Substitutions in a nanobody directed at a cupin domain

The surface covered by the nanobody lay on a cupin domain-containing protein from Alphaproteobacteria. It combined aromatic and polar side chains from several strands with the backbone and side chains of neighbouring loops. All structures and outcomes described here were computed, and they remain predictions untested by measurement.

Target sequence: MTDWLKSLSYFRDNLGADGKPFFMGMAHGSMTVELYKPVGRDLQMPHAQDELYIVIAGSGTFSKAGELRPFAPGDVIFVEAGLEHRFESFSEDFETWVIFWGPKGGEPA

Starting nanobody: QVQLVESGGGLVQAGGSLRLSCAASGRTSRIGIMGWFRQAQGKEREFVATINWIGGTTYYTNSVKGRFTISRDDATNTVYLQMNSLKPEDTAIYYCAAIGLGPGTDIFADGDYIYWGQGTQVTVSS

Numbering runs sequentially along each chain and follows no antibody scheme. In the starting model, binder P103 in CDR3 rested against target Y36, Q44, V98 and F100, while binder L101 paired its backbone with that of target L43. CDR2 met the target loop at D18 and G19, and CDR1 approached target R41 and R86. Below, substituted residues always belong to the binder, and their contact partners to the target. Each step was made from, and compared with, the best design so far.

1. S29->D and G102->T replaced a CDR1 serine that grazed target R41 and L43 and a CDR3 glycine that grazed F22, Y36 and Q44. Swapping them in left a weaker predicted binder, and the starting design was kept. The variant could not be placed reliably. A branched threonine may have crowded the aromatic rings, although the aspartate could also have contributed.

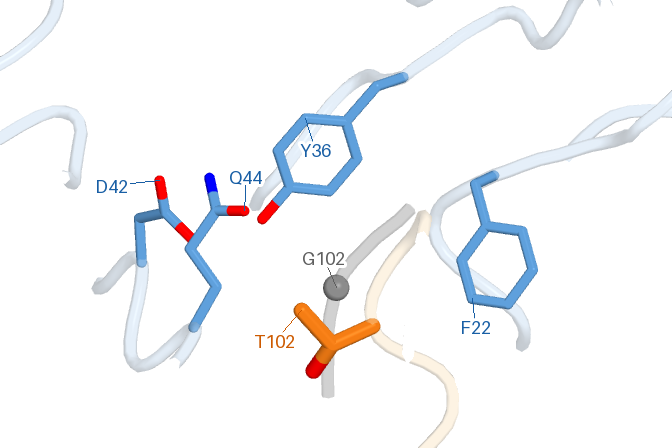
G102->T beside target F22, Y36 and Q44, with the old residue in gray, the new side chain in orange and target residues in blue. The close-ups each come from a single predicted structure, whose polar contacts are dashed; a bond that most other predictions lack is treated as absent in the text.

2. F108->E and G111->D introduced acids at CDR3 positions that had no consistent contact with the target. Predicted affinity turned out higher, and both were carried forward. Binder D111 formed a salt bridge with target K104, whereas E108 still lacked a steady partner. The new charge pair was the likelier explanation, but the substitutions were not tested separately.

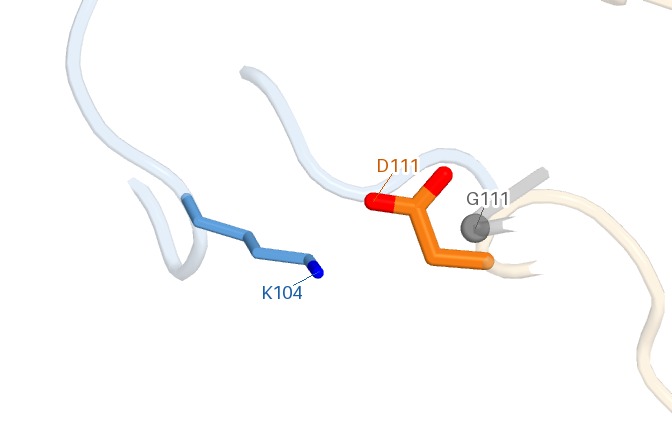
G111->D with target K104.

3. R30->G removed a CDR1 arginine lying against the like-charged target R86, and G100->L enlarged a CDR3 glycine that skirted L43 and M45. The pair appeared to impair modelled binding severely and was discarded. No dependable complex emerged, so crowding of the target loop by leucine remained only a possibility.

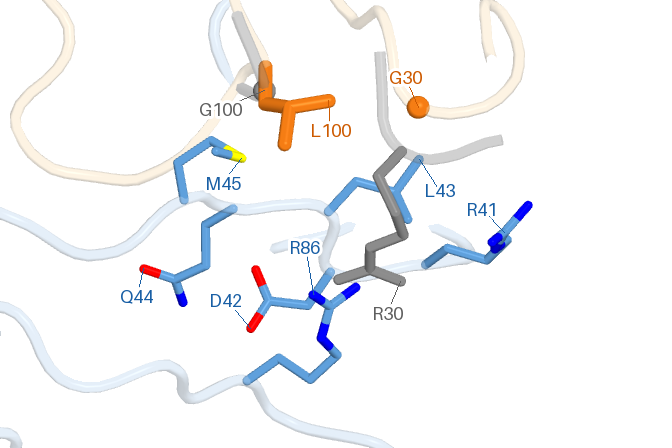
R30->G and G100->L with target L43, M45 and R86.

4. N52->D altered a CDR2 asparagine hydrogen-bonded to the backbone of target G19, and I114->V shortened a CDR3 side chain resting on M45. As a result, predicted affinity was lost, and neither was retained. The binding geometry was uncertain. Aspartate lacks the amide donor of asparagine and would be a poor partner for a backbone carbonyl, which may explain the decline.

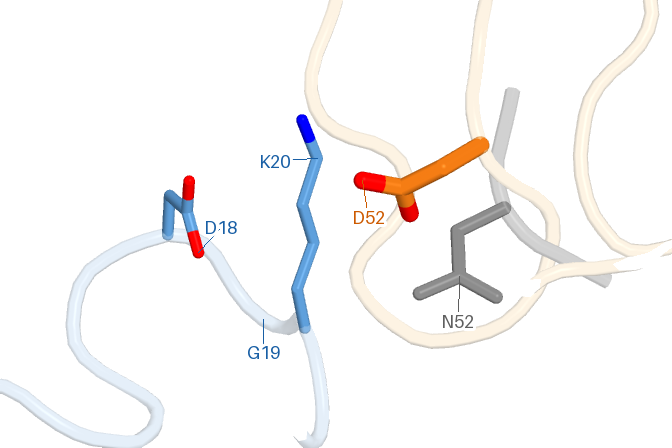
N52->D with target D18, G19 and K20.

5. R30->S, I107->D and D111->G changed the arginine beside target R86, a CDR3 isoleucine lying against K20, and the aspartate paired with target K104. For this combination, computed binding was lower, and the step 2 design stood. No convincing placement was found. Giving up both nonpolar packing and a salt bridge plausibly outweighed any relief of charge repulsion.

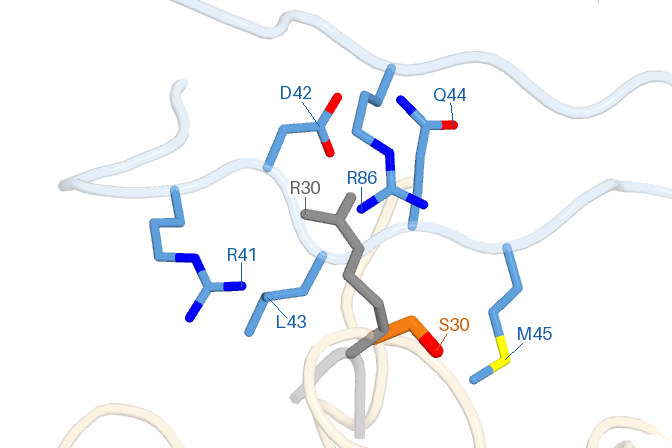
R30->S with target R41, L43, M45 and R86.

6. G100->I and G102->A added side chains where glycines lightly touched target L43 and M45, and F22, Y36 and Q44, respectively. The exchange left a much weaker predicted binder, which was set aside. Its orientation was unresolved. Glycine permits close approach and unusual backbone angles, and this stretch of CDR3 may have needed either property.

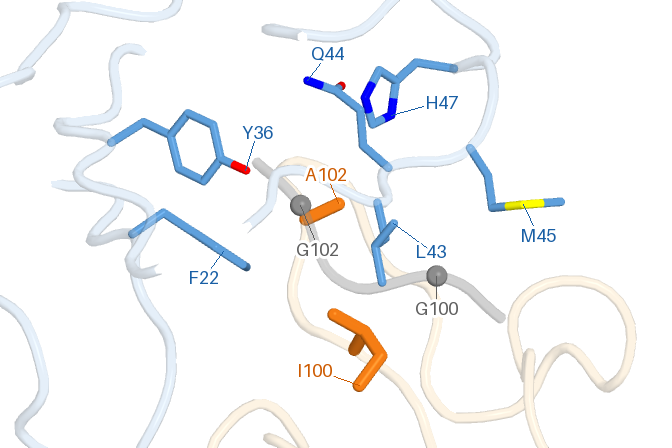
G100->I and G102->A with target F22, Y36, L43, Q44 and M45.

7. R30->D reversed the charge next to target R86, while G102->F put a ring on the glycine bordering F22, Y36 and Q44. Modelled affinity turned out far lower, and both were dropped. No trustworthy structure was obtained. An acid should in principle suit a neighbouring arginine, so suspicion fell mainly on the bulk of phenylalanine.

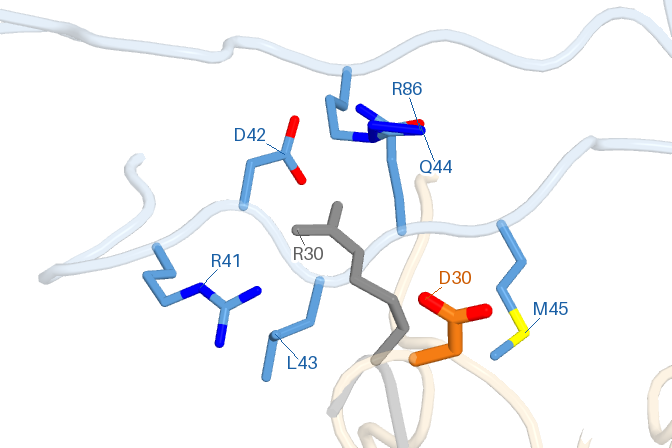
R30->D with target R41 and R86, the variant superimposed on the earlier design's pose.

8. R30->K, Y59->D and L101->Y spanned all three CDRs. Binder R30 had leaned on target R86, Y59 had packed against D18 and hydrogen-bonded to its backbone, and L101 had covered P21 and F22 while pairing with the L43 backbone. The set appeared to impair predicted binding greatly and was rejected. With no reliable pose, likely causes included an acid facing target D18 and an oversized ring at binder position 101.

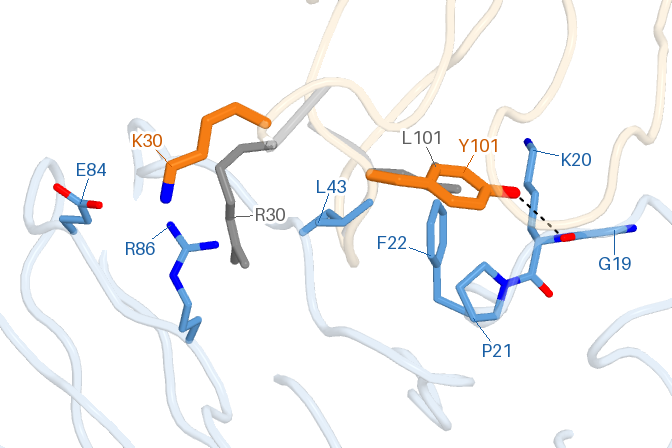
L101->Y and R30->K with target P21, F22, L43 and R86.

9. G100->D placed a charge on the glycine near target L43 and M45, and G104->A added a methyl group to a CDR3 glycine whose backbone bonded to E34. Much computed affinity was lost as a result, and the best design so far was unchanged. The complex was poorly defined. Burying a carboxylate beside nonpolar side chains would be costly, but the share due to alanine was unknown.

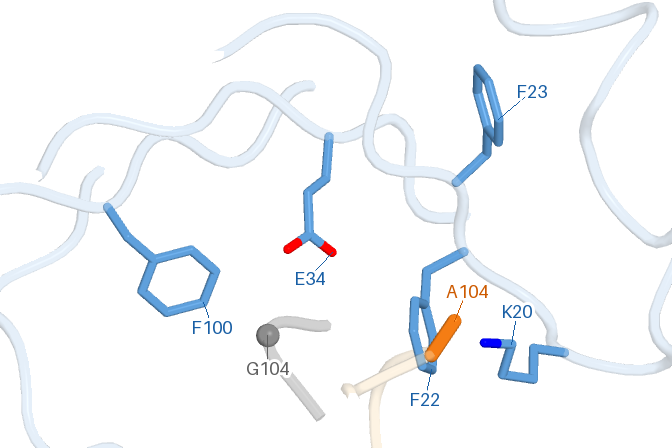
G104->A with target F22, E34 and F100, the variant laid over the earlier design's pose.

10. R30->S shortened the arginine against target R86, and I99->G removed a CDR3 side chain at a position that only brushed M45. For this pair, predicted binding was far higher, and it became the best design so far. Binder S30 lightly touched target L43 and M45, G99 still brushed M45, and binder Y115 ceased to pack against M45. These contacts did not explain so large a gain. Relief of repulsion or a freer CDR3 backbone may have contributed.

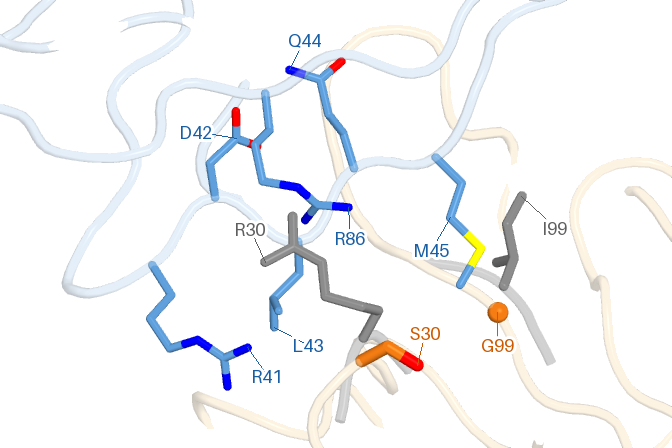
R30->S and I99->G with target L43, M45 and R86.

11. T57->K, G100->E and I114->V affected a CDR2 threonine resting on target G19, the glycine beside L43 and M45, and the isoleucine on M45. Introducing them left a far weaker binder in the prediction, and none was kept. No pose could be assigned with confidence. The result fitted a shortage of room at position 100, though a long lysine against the G19 loop might also have interfered.

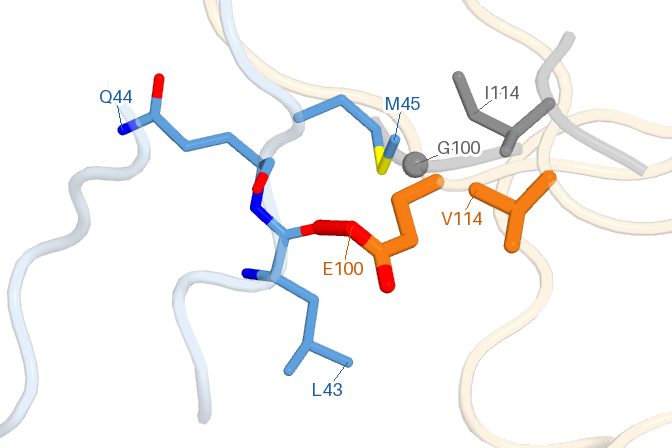
G100->E and I114->V with target L43, Q44 and M45.

12. G99->T and G100->L replaced adjacent glycines, the first in marginal contact with target M45 and the second with L43 and M45. Computed affinity proved far lower, so the step 10 design remained. T99 had no stable partner, but L100 packed against target L43, Q44 and M45, and binder T57 and L101 gained contact with D18 and K20, respectively. However, binder L101 lost its backbone bond to target L43, I54 left L43, and I107 left K20. The added bulk seemed to obtain local packing at the expense of backbone pairing.

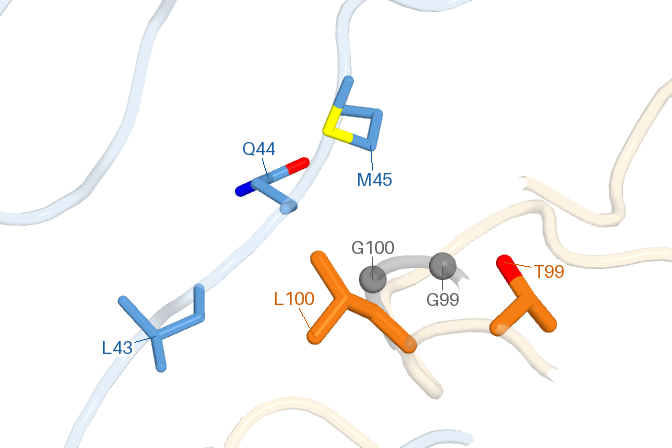
G99->T and G100->L with target L43, Q44 and M45.

13. S30->R restored arginine where serine grazed target L43 and M45, G104->Q extended the glycine bonded to E34, and I114->V trimmed the residue on M45. Together they appeared to improve predicted binding and were carried forward. Binder Q104 kept the backbone bond to target E34, hydrogen-bonded to Q49 and packed against F100. V114 still met target M45, and R30 lay against R86 and near the similarly charged R41. Binder L101 gained a backbone bond to target Q44 but left F22, and the D111 salt bridge disappeared. Glutamine, with methylene groups for packing and an amide for bonding, offered the most plausible benefit, although its effect was not isolated.

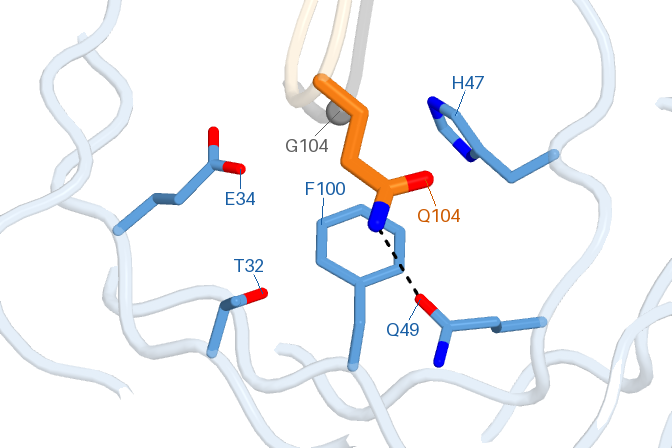
G104->Q with target E34, Q49 and F100.

14. R30->F and G102->Y put aromatic rings in place of the arginine near target R41 and R86 and the glycine beside F22, Y36 and Q44. Predicted affinity fell sharply as a result, and both were discarded. The variant found no well-defined position. As in step 7, a ring at position 102 probably could not be accommodated, despite its aromatic surroundings.

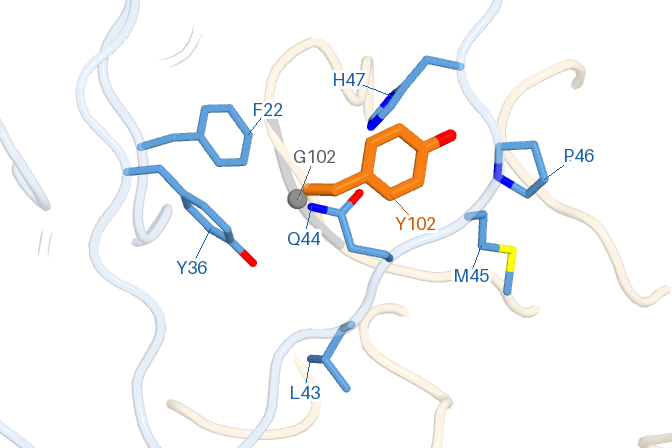
G102->Y with target F22, Y36 and Q44.

15. R30->K conserved the charge beside target R41 and R86, while G100->L and G102->E enlarged the glycines lying along L43 and M45 and along F22, Y36 and Q44. For these substitutions, modelled binding was far lower, and the step 13 design stood. Contacts could not be assigned reliably. Loss of the glycines seemed a likelier cause than the conservative change to lysine.

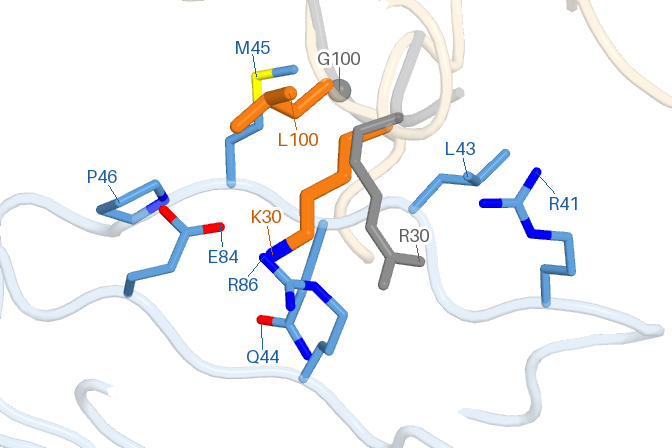
R30->K and G100->L with target R41, L43, M45 and R86, the variant overlaid on the earlier design's pose.

16. N52->D, Q104->G and V114->I changed the asparagine bonded to target G19, the glutamine engaging E34, Q49 and F100, and the valine on M45. Swapping them in gave a weaker predicted binder, which was not retained. D52 merely grazed target G19, G104 kept only the E34 bond, and I114 still met M45. Binder L101 regained target F22 and D111 its salt bridge, but P103 lost its Q44 packing and H47 bond, and binder T105 left F22. Weakened anchoring at positions 52 and 104 probably outweighed the recovered contacts.

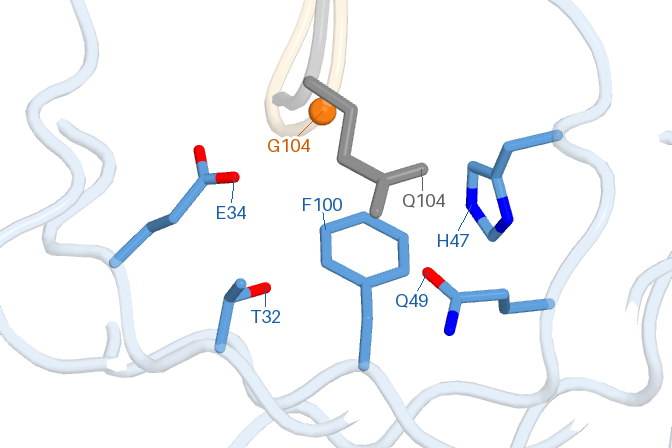
Q104->G with target E34, H47, Q49 and F100.

17. S29->Q lengthened a serine whose backbone bonded to target R41, and L101->I reshaped the leucine that rested on P21 and paired with the L43 and Q44 backbone. Predicted affinity turned out essentially unchanged, and the best design so far was kept. Both new residues preserved these contacts. The tolerance presumably arose because the hydrogen bonds used the binder's main chain and isoleucine supplied similar nonpolar bulk.

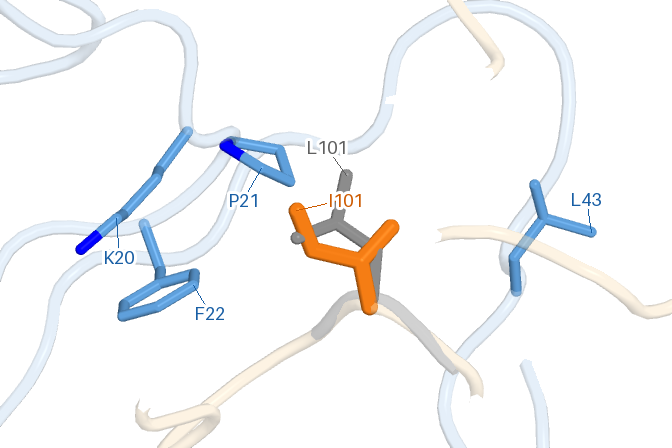
L101->I with target P21, F22 and L43.

18. S29->N, R30->Y and L101->N replaced the serine bonded to target R41, the arginine against R86, and the leucine contacting P21, L43 and Q44. They appeared to impair computed binding severely and were rejected. N29 retained the R41 bond, Y30 lay against R86, and binder P103 gained packing on target H47. N101, however, kept only the L43 bond, and binder I107 left target K20. A small polar amide was probably a poor replacement for leucine against the proline ring.

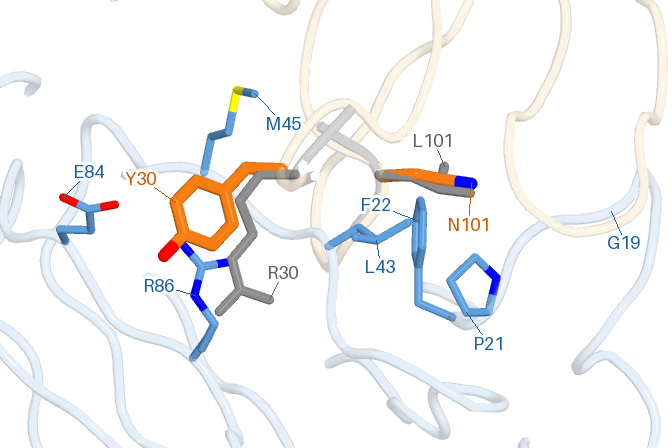
R30->Y and L101->N with target P21, L43 and R86.

19. N52->D and Q104->G again altered the asparagine bonded to target G19 and the glutamine contacting E34, Q49 and F100, this time with V114 in place. Predicted affinity was lost as a result, and neither was adopted. D52 no longer bonded to G19, and G104 held only E34. Binder L101, D111 and Y115 regained target F22, K104 and M45, respectively, while S29 lost its R41 bond and P103 its Q44 packing. The decline in step 16 therefore did not seem to require V114->I, though the effects at positions 52 and 104 remained entangled.

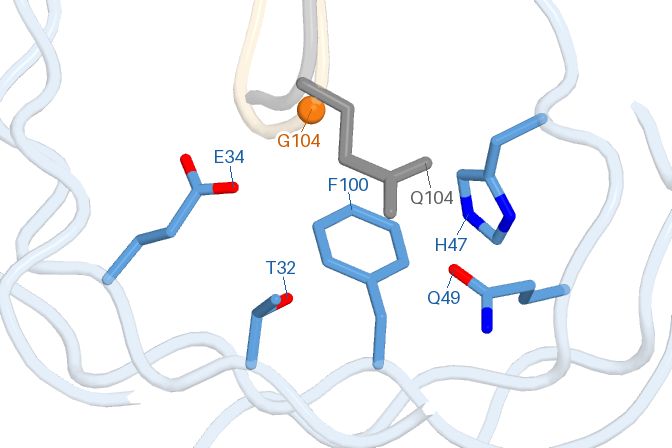
Q104->G with target T32, E34, Q49 and F100.

The best design overall came from step 13 and was predicted to bind far better than the starting nanobody, with a confidently modelled interface. It carried I99->G, G104->Q, F108->E, G111->D and I114->V.

Final nanobody: QVQLVESGGGLVQAGGSLRLSCAASGRTSRIGIMGWFRQAQGKEREFVATINWIGGTTYYTNSVKGRFTISRDDATNTVYLQMNSLKPEDTAIYYCAAGGLGPQTDIEADDDYVYWGQGTQVTVSS

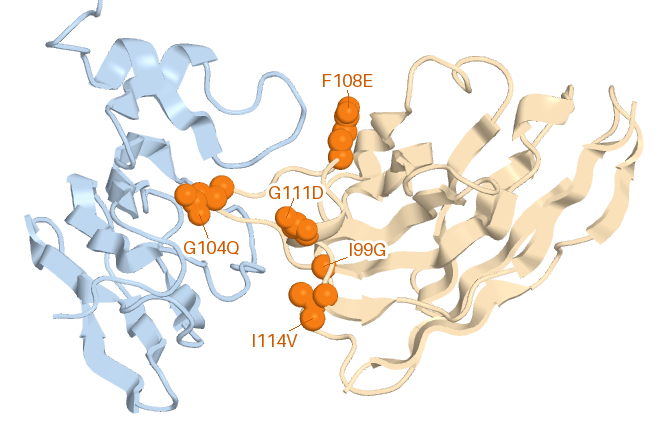
The whole final complex, with the target in pale blue, the binder in pale orange and side chains differing from the start as orange spheres.

The predictions favored a CDR3 able to lie close against this target, with glycines at binder positions 99, 100 and 102. Position 101 suited leucine or isoleucine, which covered target P21 while the backbone paired with L43 and Q44. Binder P103, never varied, sat among target Y36, Q44, V98 and F100, and glutamine at binder position 104 reached target Q49 and F100. Around this core, the favored designs kept binder N52 and Y59 as hydrogen-bonding partners for the target loop at D18 and G19, I107 against target K20, and valine or isoleucine at 114 against target M45. The acids at binder positions 108 and 111 helped as a pair, although the salt bridge did not persist, and position 30 accepted serine or arginine.

The clearest thing to avoid was a side chain at binder position 100 or 102, since every variant carrying one had weaker predicted binding. Acids at 52, 59 or 107, and asparagine or tyrosine at 101, also occurred only in disfavored designs. Because every step combined substitutions, these preferences for individual positions remain inferences.